The starting design is a nanobody of 122 residues, set against a DUF493 domain-containing protein from an unclassified member of Candidatus Omnitrophota. All structures and changes in binding described here are computed, not measured. Numbering is sequential along each chain and follows no antibody scheme.

Target sequence: MSERLPSVPKLQFPIICHYRIIAVNRNEISVDIESVLKKFEVKTKLQDGNKSNKSNYLSFGVDINVKSKEEMCKVNSDLLNVEGVKMVL

Starting design: QVQLQESGGGLVQAGGSLRLSCAASGTTDDILQMGWYRQAPGKEREFVATILWNGGTNYADSVKGRFTISRDNAKNTVYLQMNSLKPEDTAVYYCAVFERDEEDEGDFDDYWGQGTQVTVSS

Here is the predicted structure of the unmutated complex.
């Protein structure tokens, strides 16, 4: 569960969340991420972000219509459980 | 170059508590995430808890409600408060730091500690 400092008590669901997923550059990483995303209402295709010259990590973007605080936390924890996913921003 | 030193592990009875610490030293200007991972004998290393630069936290389902991650921003030190410990929490606990690469903004460097043993007896 991703917990943040409350700055505004205006979080009303559903809300479209913009996710950046940082993962190792390995075979099937995008397929494994997409498999997790099937459980949620994805609003955009999983998009590759900038790639580094080192190619050690990939950056993916996706928008998800999140229905509750519980689902918001579930998105983060499920993505972080994918082997090779290091950060969900 | 980032160097990590874990401490706080040990032997504890089930139901007990431990507090792990991990101090990051060296060049630590762009730390984006600090976290704890664990590896039990015969198993792969698994995610336990992470904390982002903005204070956001994430927990594995198996530790929610029992473990709390926190950090001291001034010291680049991350902590894991482990309560209600169970024998299945027995593992080597590793601290990890993820840092943005200044020369290649699309890349990240990860640094890992050597680990600290946590053993929970029944």
């Amino acid at each position: 569960m991703s917990e943040r400092l409350p700055s505004v008590p205006k979080l009303q669901f559903p809300i479209i969340c913009h996710y950046r997923i940082i993962a190792v550059n390995r075979n099937e990483i995008s397929v494994d991420i997409e498999s997790v995303l099937k459980k949620f209402e994805v609003k955009t295709k999983l998009q590759d972000g900038n790639k580094s010259n080192k190619s050690n990590y990939l950056s993916f973007g996706v928008d998800i219509n999140v229905k509750s605080k519980e689902e918001m936390c579930k998105v983060n924890s499920d993505l972080l459980n994918v082997e090779g996913v290091k950060m969900v921003l | 170059q980032v160097q990590l030193q874990e401490s706080g592990g040990g032997l504890v009875q089930a139901g007990g508590s431990l507090r792990l610490s991990c101090a990051a030293s060296g060049t630590t200007d762009d730390i984006l995430q600090m976290g704890w991972y664990r590896q039990a004998p015969g198993k792969e290393r698994e995610f336990v808890a992470t904390i982002l630069w903005n204070g956001g936290t994430n927990y594995a389902d198996s530790v929610k409600g029992r473990f709390t991650i926190s950090r001291d921003n001034a010291k680049n030190t991350v902590y894991l408060q482990m309560n209600s410990l169970k024998p299945e929490d027995t593992a080597v606990y590793y601290c990890a730091v993820f840092e943005r690469d200044e020369e290649d903004e699309g890349d990240f460097d990860d640094y890992w500690g050597q680990g600290t043993q946590v053993t929970v007896s029944s």

The binder's Leu32, Gln33, Leu52, Phe98 and Phe108 cover target strands bearing Ile22, Tyr57, Lys86, Met87 and Leu89. Its Phe47, Asn58 and Asp61 meet a target helix at Lys74, Asn76 and Leu80, while its acidic CDR3 reaches the target loop from Ser52 to Lys54. Each round alters the incumbent, the best design so far, and every change is made in the binder.

In the first round, phenylalanine in place of Asn54 and serine in place of Asp107 weaken predicted binding. The variant cannot be placed reliably on the target. Binder Asn54 has no lasting contact, whereas Asp107 hydrogen-bonds to target Ser52, a bond that a shorter, uncharged serine may not preserve. The starting design remains the incumbent.

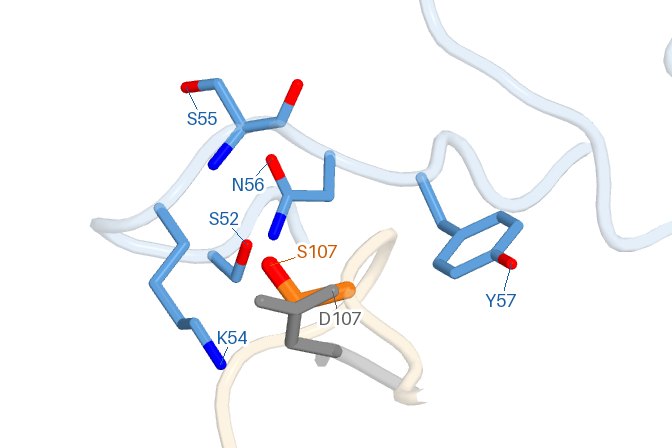
Serine in place of Asp107, overlaid on the earlier pose near target Ser52, Asn56 and Tyr57, with the old side chain gray, the new one orange and target residues blue. Here and below, any dashes link polar atoms that lie close in one sampled model; the text counts only contacts that most of the models share.

The second round puts isoleucine in place of Leu32, proline in place of Gly106 and tryptophan in place of Phe108, and is predicted to impair binding. No dependable pose emerges. Leu32 ordinarily rests against target Met87, Gly106 grazes target Ser52, and Phe108 lies among target Ile22, Tyr57 and Met87. Altered branching, a stiffer backbone or a larger ring could each disturb the fit, and none is kept.

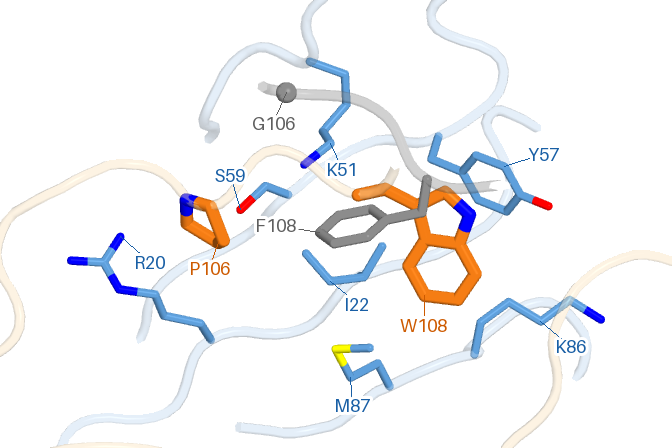
Tryptophan in place of Phe108 and proline in place of Gly106, with target Ile22, Tyr57 and Met87.

Tyrosines in place of Trp53 and Gly106 render the binder neither more nor less potent in the prediction. Neither aromatic at binder position 53 holds the target steadily. Tyr106 settles against target Asn50, where glycine only skimmed target Ser52, but the added contact brings no evident benefit and the incumbent stands.

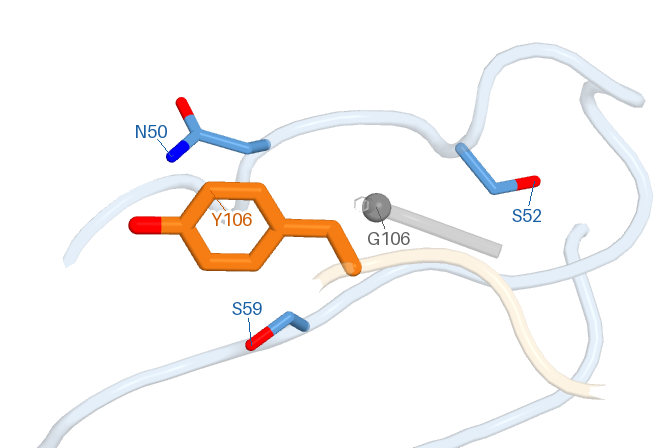
Tyrosine in place of Gly106, with target Asn50, Ser52 and Ser59.

Proline in place of Thr57 and threonine in place of Asn58 probably make no difference to predicted binding. Binder position 57 stays out of lasting contact. Thr58 gives up asparagine's hydrogen bond to target Asn76 but fits against Asn76, Ser77 and Leu80 on the helix, which may be an even exchange. Neither change is retained.

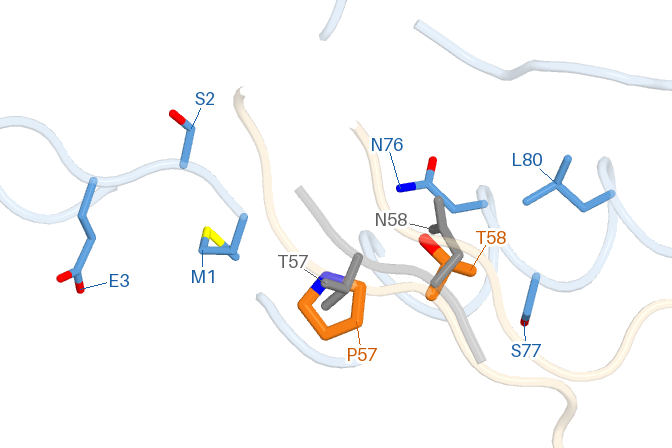
Threonine in place of Asn58 and proline in place of Thr57, with target Asn76, Ser77 and Leu80.

Isoleucine in place of Gly56, aspartate in place of Gly106 and glutamate in place of Asp110 improve computed binding. Ile56 finds no stable partner, and Asp106 only brushes the target around Asn50 and Ser52. Glu110 keeps the hydrogen bond to target Tyr57, lies against that residue and target Lys86, and forms a salt bridge with the lysine. Glutamate's longer reach is a plausible, though not isolated, source of the gain. All three changes enter the incumbent.

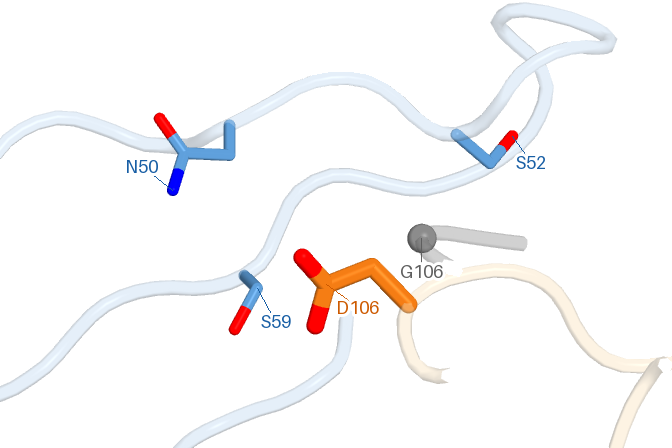
Aspartate in place of Gly106, with target Asn50, Ser52 and Ser59.

Round six, with lysine in place of Gln33 and threonine in place of Phe108, is predicted to impair binding severely. The pose becomes uncertain and the variant is dropped. Gln33, in CDR1, normally hydrogen-bonds to the backbone of target Lys86 and leans on target Met87. Lysine would bring a like charge near Lys86, while small, polar threonine would cover little of the surface that Phe108 occupies.

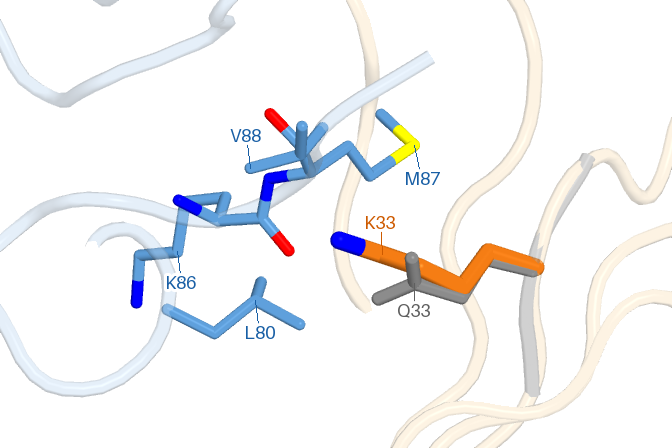
Lysine in place of Gln33, overlaid on the earlier pose, with target Lys86, Met87 and Val88.

Histidine in place of Asn58 and leucine in place of Phe108 render the binder far less potent in the prediction. With no trustworthy pose, only the old contacts offer guidance: Asn58 bonds to target Asn76, and Phe108 spans target Ile22, Tyr57 and Met87. Leucine is hydrophobic but lacks the broad, flat face that may be needed there. The incumbent holds.

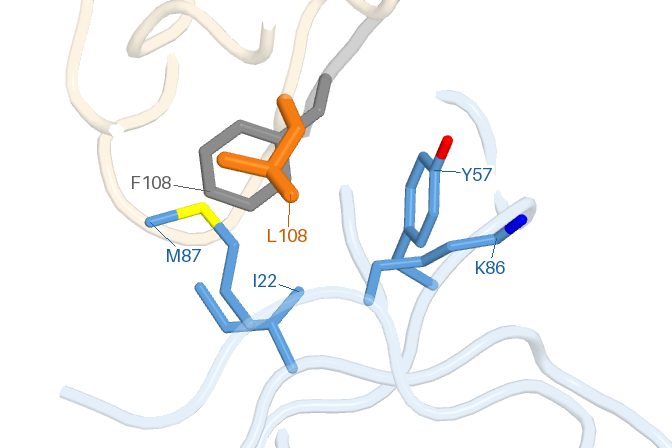
Leucine in place of Phe108, with target Ile22, Tyr57 and Met87.

Histidine in place of Asn58, now with leucine in place of Phe98, probably impairs computed binding. His58 stays against target Asn76 and Leu80 but loses the hydrogen bond, and Leu98 keeps target Met87 while releasing target Lys86. Binder Leu52, Phe108 and Glu110 also shed contacts, and the pair is discarded. That a pose survives with His58 suggests that Leu108 contributed to the preceding loss.

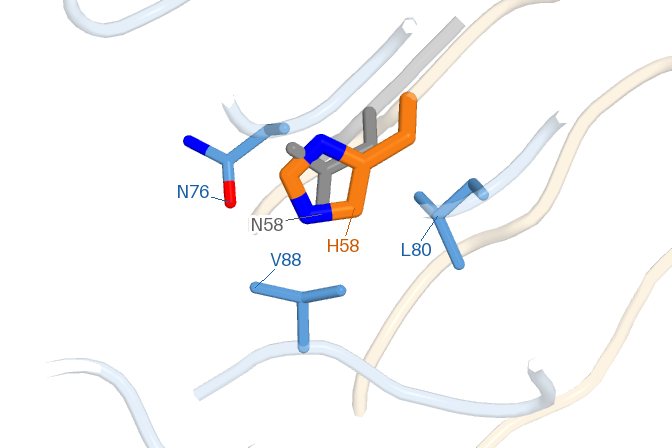
Histidine in place of Asn58, with target Asn76, Leu80 and Val88.

Methionine in place of Gln33, together with aspartates in place of Asn54 and Glu103, greatly weakens predicted binding and is not kept. No reliable complex is obtained. Of the three original residues, only Gln33 engages the target steadily. Neither methionine nor the lysine tried earlier reproduces its amide, so the bond to the backbone of target Lys86 may be what both variants miss.

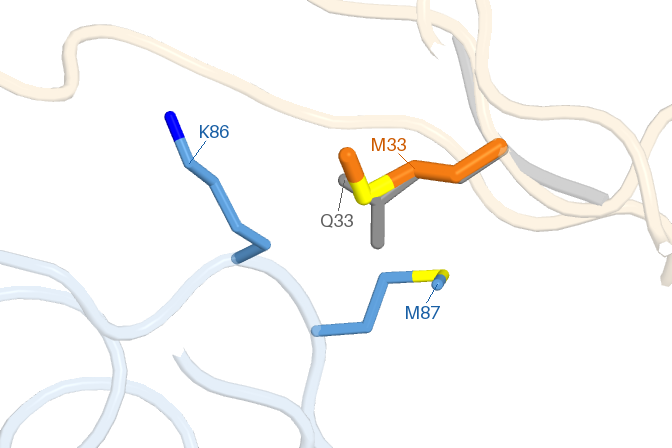
Methionine in place of Gln33, with target Lys86 and Met87.

The tenth round sets glutamate in place of Asp104 and valine in place of Phe108, and sharply impairs predicted binding. The binder's position is left unresolved. In the incumbent, which stays, Asp104 hydrogen-bonds to target Asn53, including its backbone, and a longer side chain could overshoot. Valine, like threonine and leucine, removes the ring from beside target Ile22 and Tyr57.

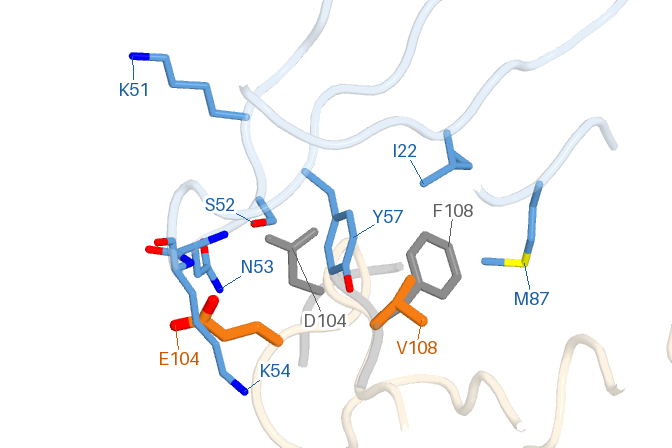
Valine in place of Phe108 and glutamate in place of Asp104, overlaid on the earlier pose, with target Ile22, Asn53, Tyr57 and Met87.

Leucine in place of Phe98 and tyrosine in place of Phe108 render the binder more potent in the prediction. Leu98 again holds only target Met87, while Tyr108 keeps target Ile22 and Tyr57 but leaves Met87. In CDR2, Leu52 gains target Met87 and Trp53 gains target Leu89, although binder Glu110 parts from target Tyr57. Since Leu98 fared worse alongside His58, its value may depend on its companions, here a ring much like phenylalanine's in size. Both changes are carried forward.

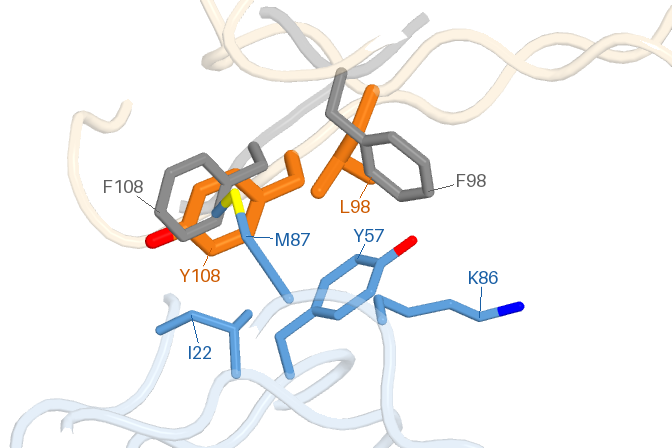
Tyrosine in place of Phe108 and leucine in place of Phe98, with target Ile22, Tyr57, Lys86 and Met87.

Glycine in place of Asp106 and leucine in place of Asp109 probably improve computed binding. The restored glycine forfeits a hydrogen bond that Asp106 by now makes to target Asn50, and position 109 has no lasting contact either way. Binder Leu98 reaches target Tyr57, and Asp104 trades a bond to target Asn53 for one to the backbone of target Lys54, while binder Phe47 and Asn58 lose some contact with the helix. A resettling of CDR3 may explain the gain, and this variant becomes the incumbent.

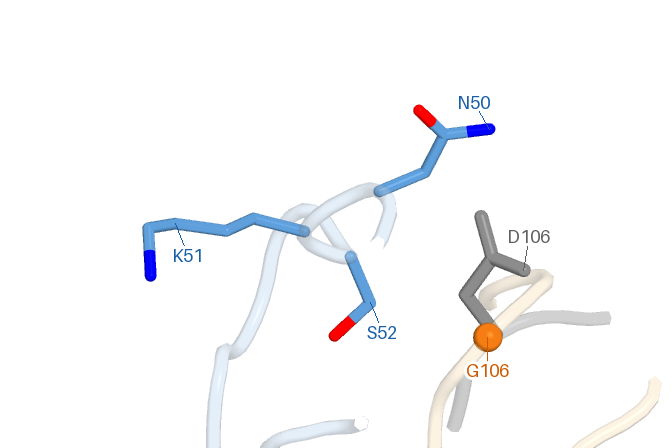
Glycine in place of Asp106, with target Asn50, Lys51 and Ser52.

Tyrosine in place of Thr50, glutamate in place of Asp101 and asparagine in place of Asp107 greatly weaken predicted binding. No credible pose results, and none of the changes is kept. Binder Thr50 only grazes target Leu80, Asp101 forms a salt bridge with target Lys54, and Asp107 bonds to target Ser52 and the backbone of target Ser55, Asn56 and Tyr57. A carboxylate suits such a cluster of hydrogen-bond donors, whereas asparagine exchanges an accepting oxygen for a donor.

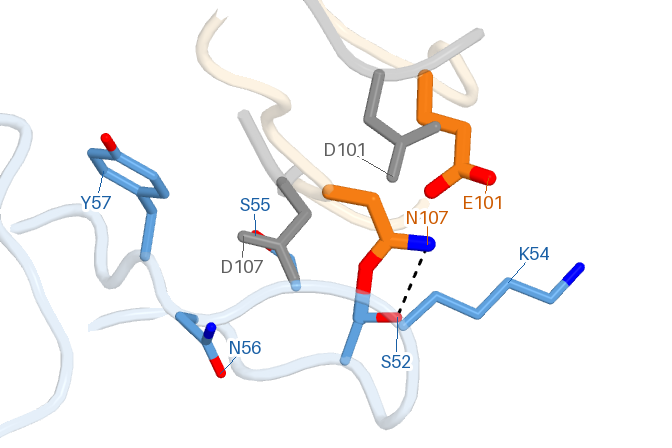
Asparagine in place of Asp107 and glutamate in place of Asp101, with target Ser52, Lys54, Ser55, Asn56 and Tyr57.

Round fourteen pairs arginine in place of Asp101 with asparagine in place of Asp107, and is predicted to impair binding heavily. The pose is again uncertain and the incumbent stands. Arginine would turn the attraction to target Lys54 into repulsion, but the previous variant keeps the negative charge at 101 and also fares badly, which casts suspicion on the shared Asn107.

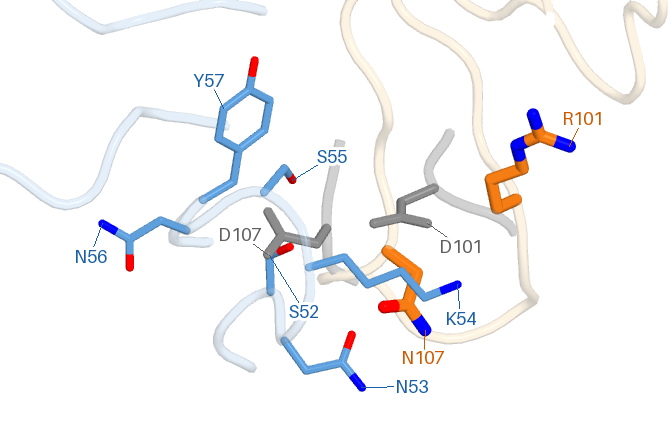
Asparagine in place of Asp107 and arginine in place of Asp101, with the target stretch from Ser52 to Tyr57.

Glycine in place of Ile56 and proline in place of Glu105 render the binder more potent in the prediction. Glycine gives up glancing contacts with target Ser2 and Arg4, and proline skims target Ser52 just as glutamate does. Binder Phe47 regains target Ser77, and Asp107 fits closer to target Ser55. Proline may steady CDR3, though the changed residues' own contacts do not explain the result. Both join the incumbent.

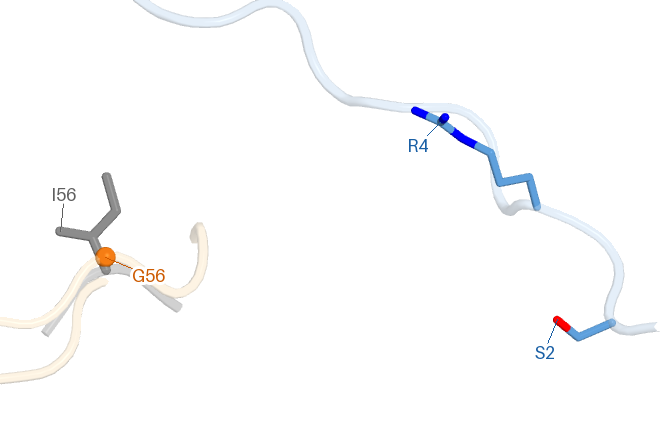
Glycine in place of Ile56, with target Ser2 and Arg4.

Tryptophan in place of Tyr59, isoleucine in place of Asp104 and asparagine in place of Asp107 probably impair computed binding severely. The variant has no well-defined pose and is set aside. Binder Tyr59 lies only lightly against target Ser77, but both aspartates bond to the target loop's backbone. Isoleucine's side chain cannot hydrogen-bond, and Asn107 once more accompanies a large loss.

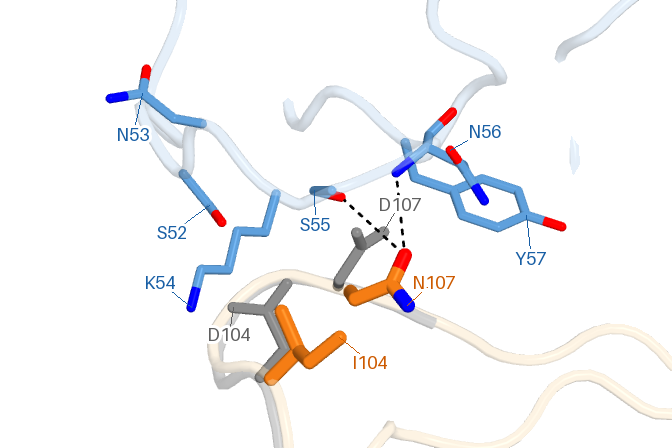
Asparagine in place of Asp107 and isoleucine in place of Asp104, with the target stretch from Ser52 to Tyr57.

Phenylalanine in place of Leu98 and aspartate in place of Glu103 weaken predicted binding. The ring adds target Ile22 and Lys86 to leucine's partners, Tyr57 and Met87, while position 103 remains free. Binder Asp107 and Glu110 gain hydrogen bonds, but binder Leu52 loses target Met87 and Asp107 eases away from target Ser55. The ring may crowd its neighbours, although the contacts leave the cause unclear. The incumbent stays.

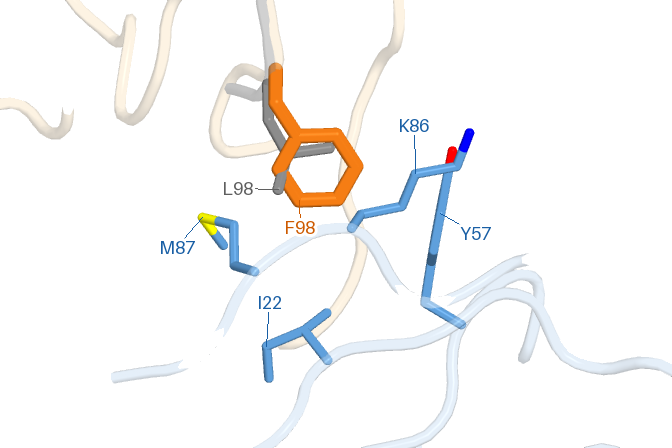
Phenylalanine in place of Leu98, with target Ile22, Tyr57, Lys86 and Met87.

The best design overall is that of round fifteen, which has a confidently modelled interface and far better predicted binding than the start. It carries Leu98, Pro105, Tyr108, Leu109 and Glu110, with positions 56 and 106 returned to glycine.

Final design: QVQLQESGGGLVQAGGSLRLSCAASGTTDDILQMGWYRQAPGKEREFVATILWNGGTNYADSVKGRFTISRDNAKNTVYLQMNSLKPEDTAVYYCAVLERDEEDPGDYLEYWGQGTQVTVSS

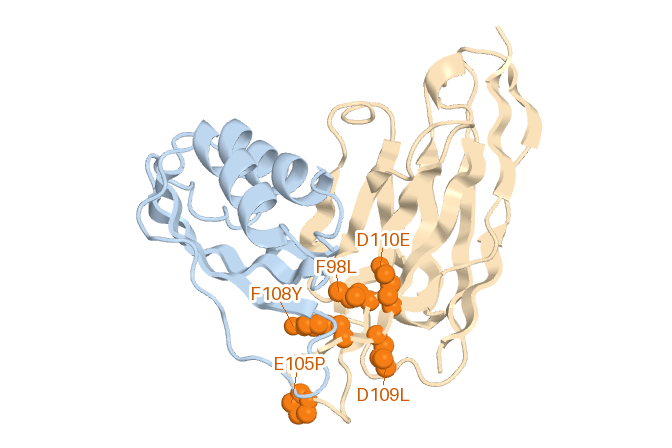
The final complex, with the target pale blue, the binder pale orange and side chains that differ from the start as orange spheres.

Because no change is tested alone, the preferences of this target are inferences. Over its strand residues Ile22, Tyr57, Met87 and Leu89, the predictions favor a hydrophobic cover: tyrosine at binder position 108 paired with leucine at 98, supported by Leu32, Leu52 and Trp53. At target Lys86 they favor binder Gln33 for the backbone and Glu110 for the charge. The target loop from Ser52 to Asn56 is best met by binder aspartates at 101, 104 and above all 107, with proline and glycine at 105 and 106. Along the helix, binder Phe47 covers target Leu80, Asp61 pairs with target Lys74, and position 58 suits a small polar residue, asparagine or threonine. The predictions disfavor designs with a non-aromatic residue or tryptophan at 108, lysine or methionine at 33, histidine at 58, or a replacement for any of the three loop-facing aspartates.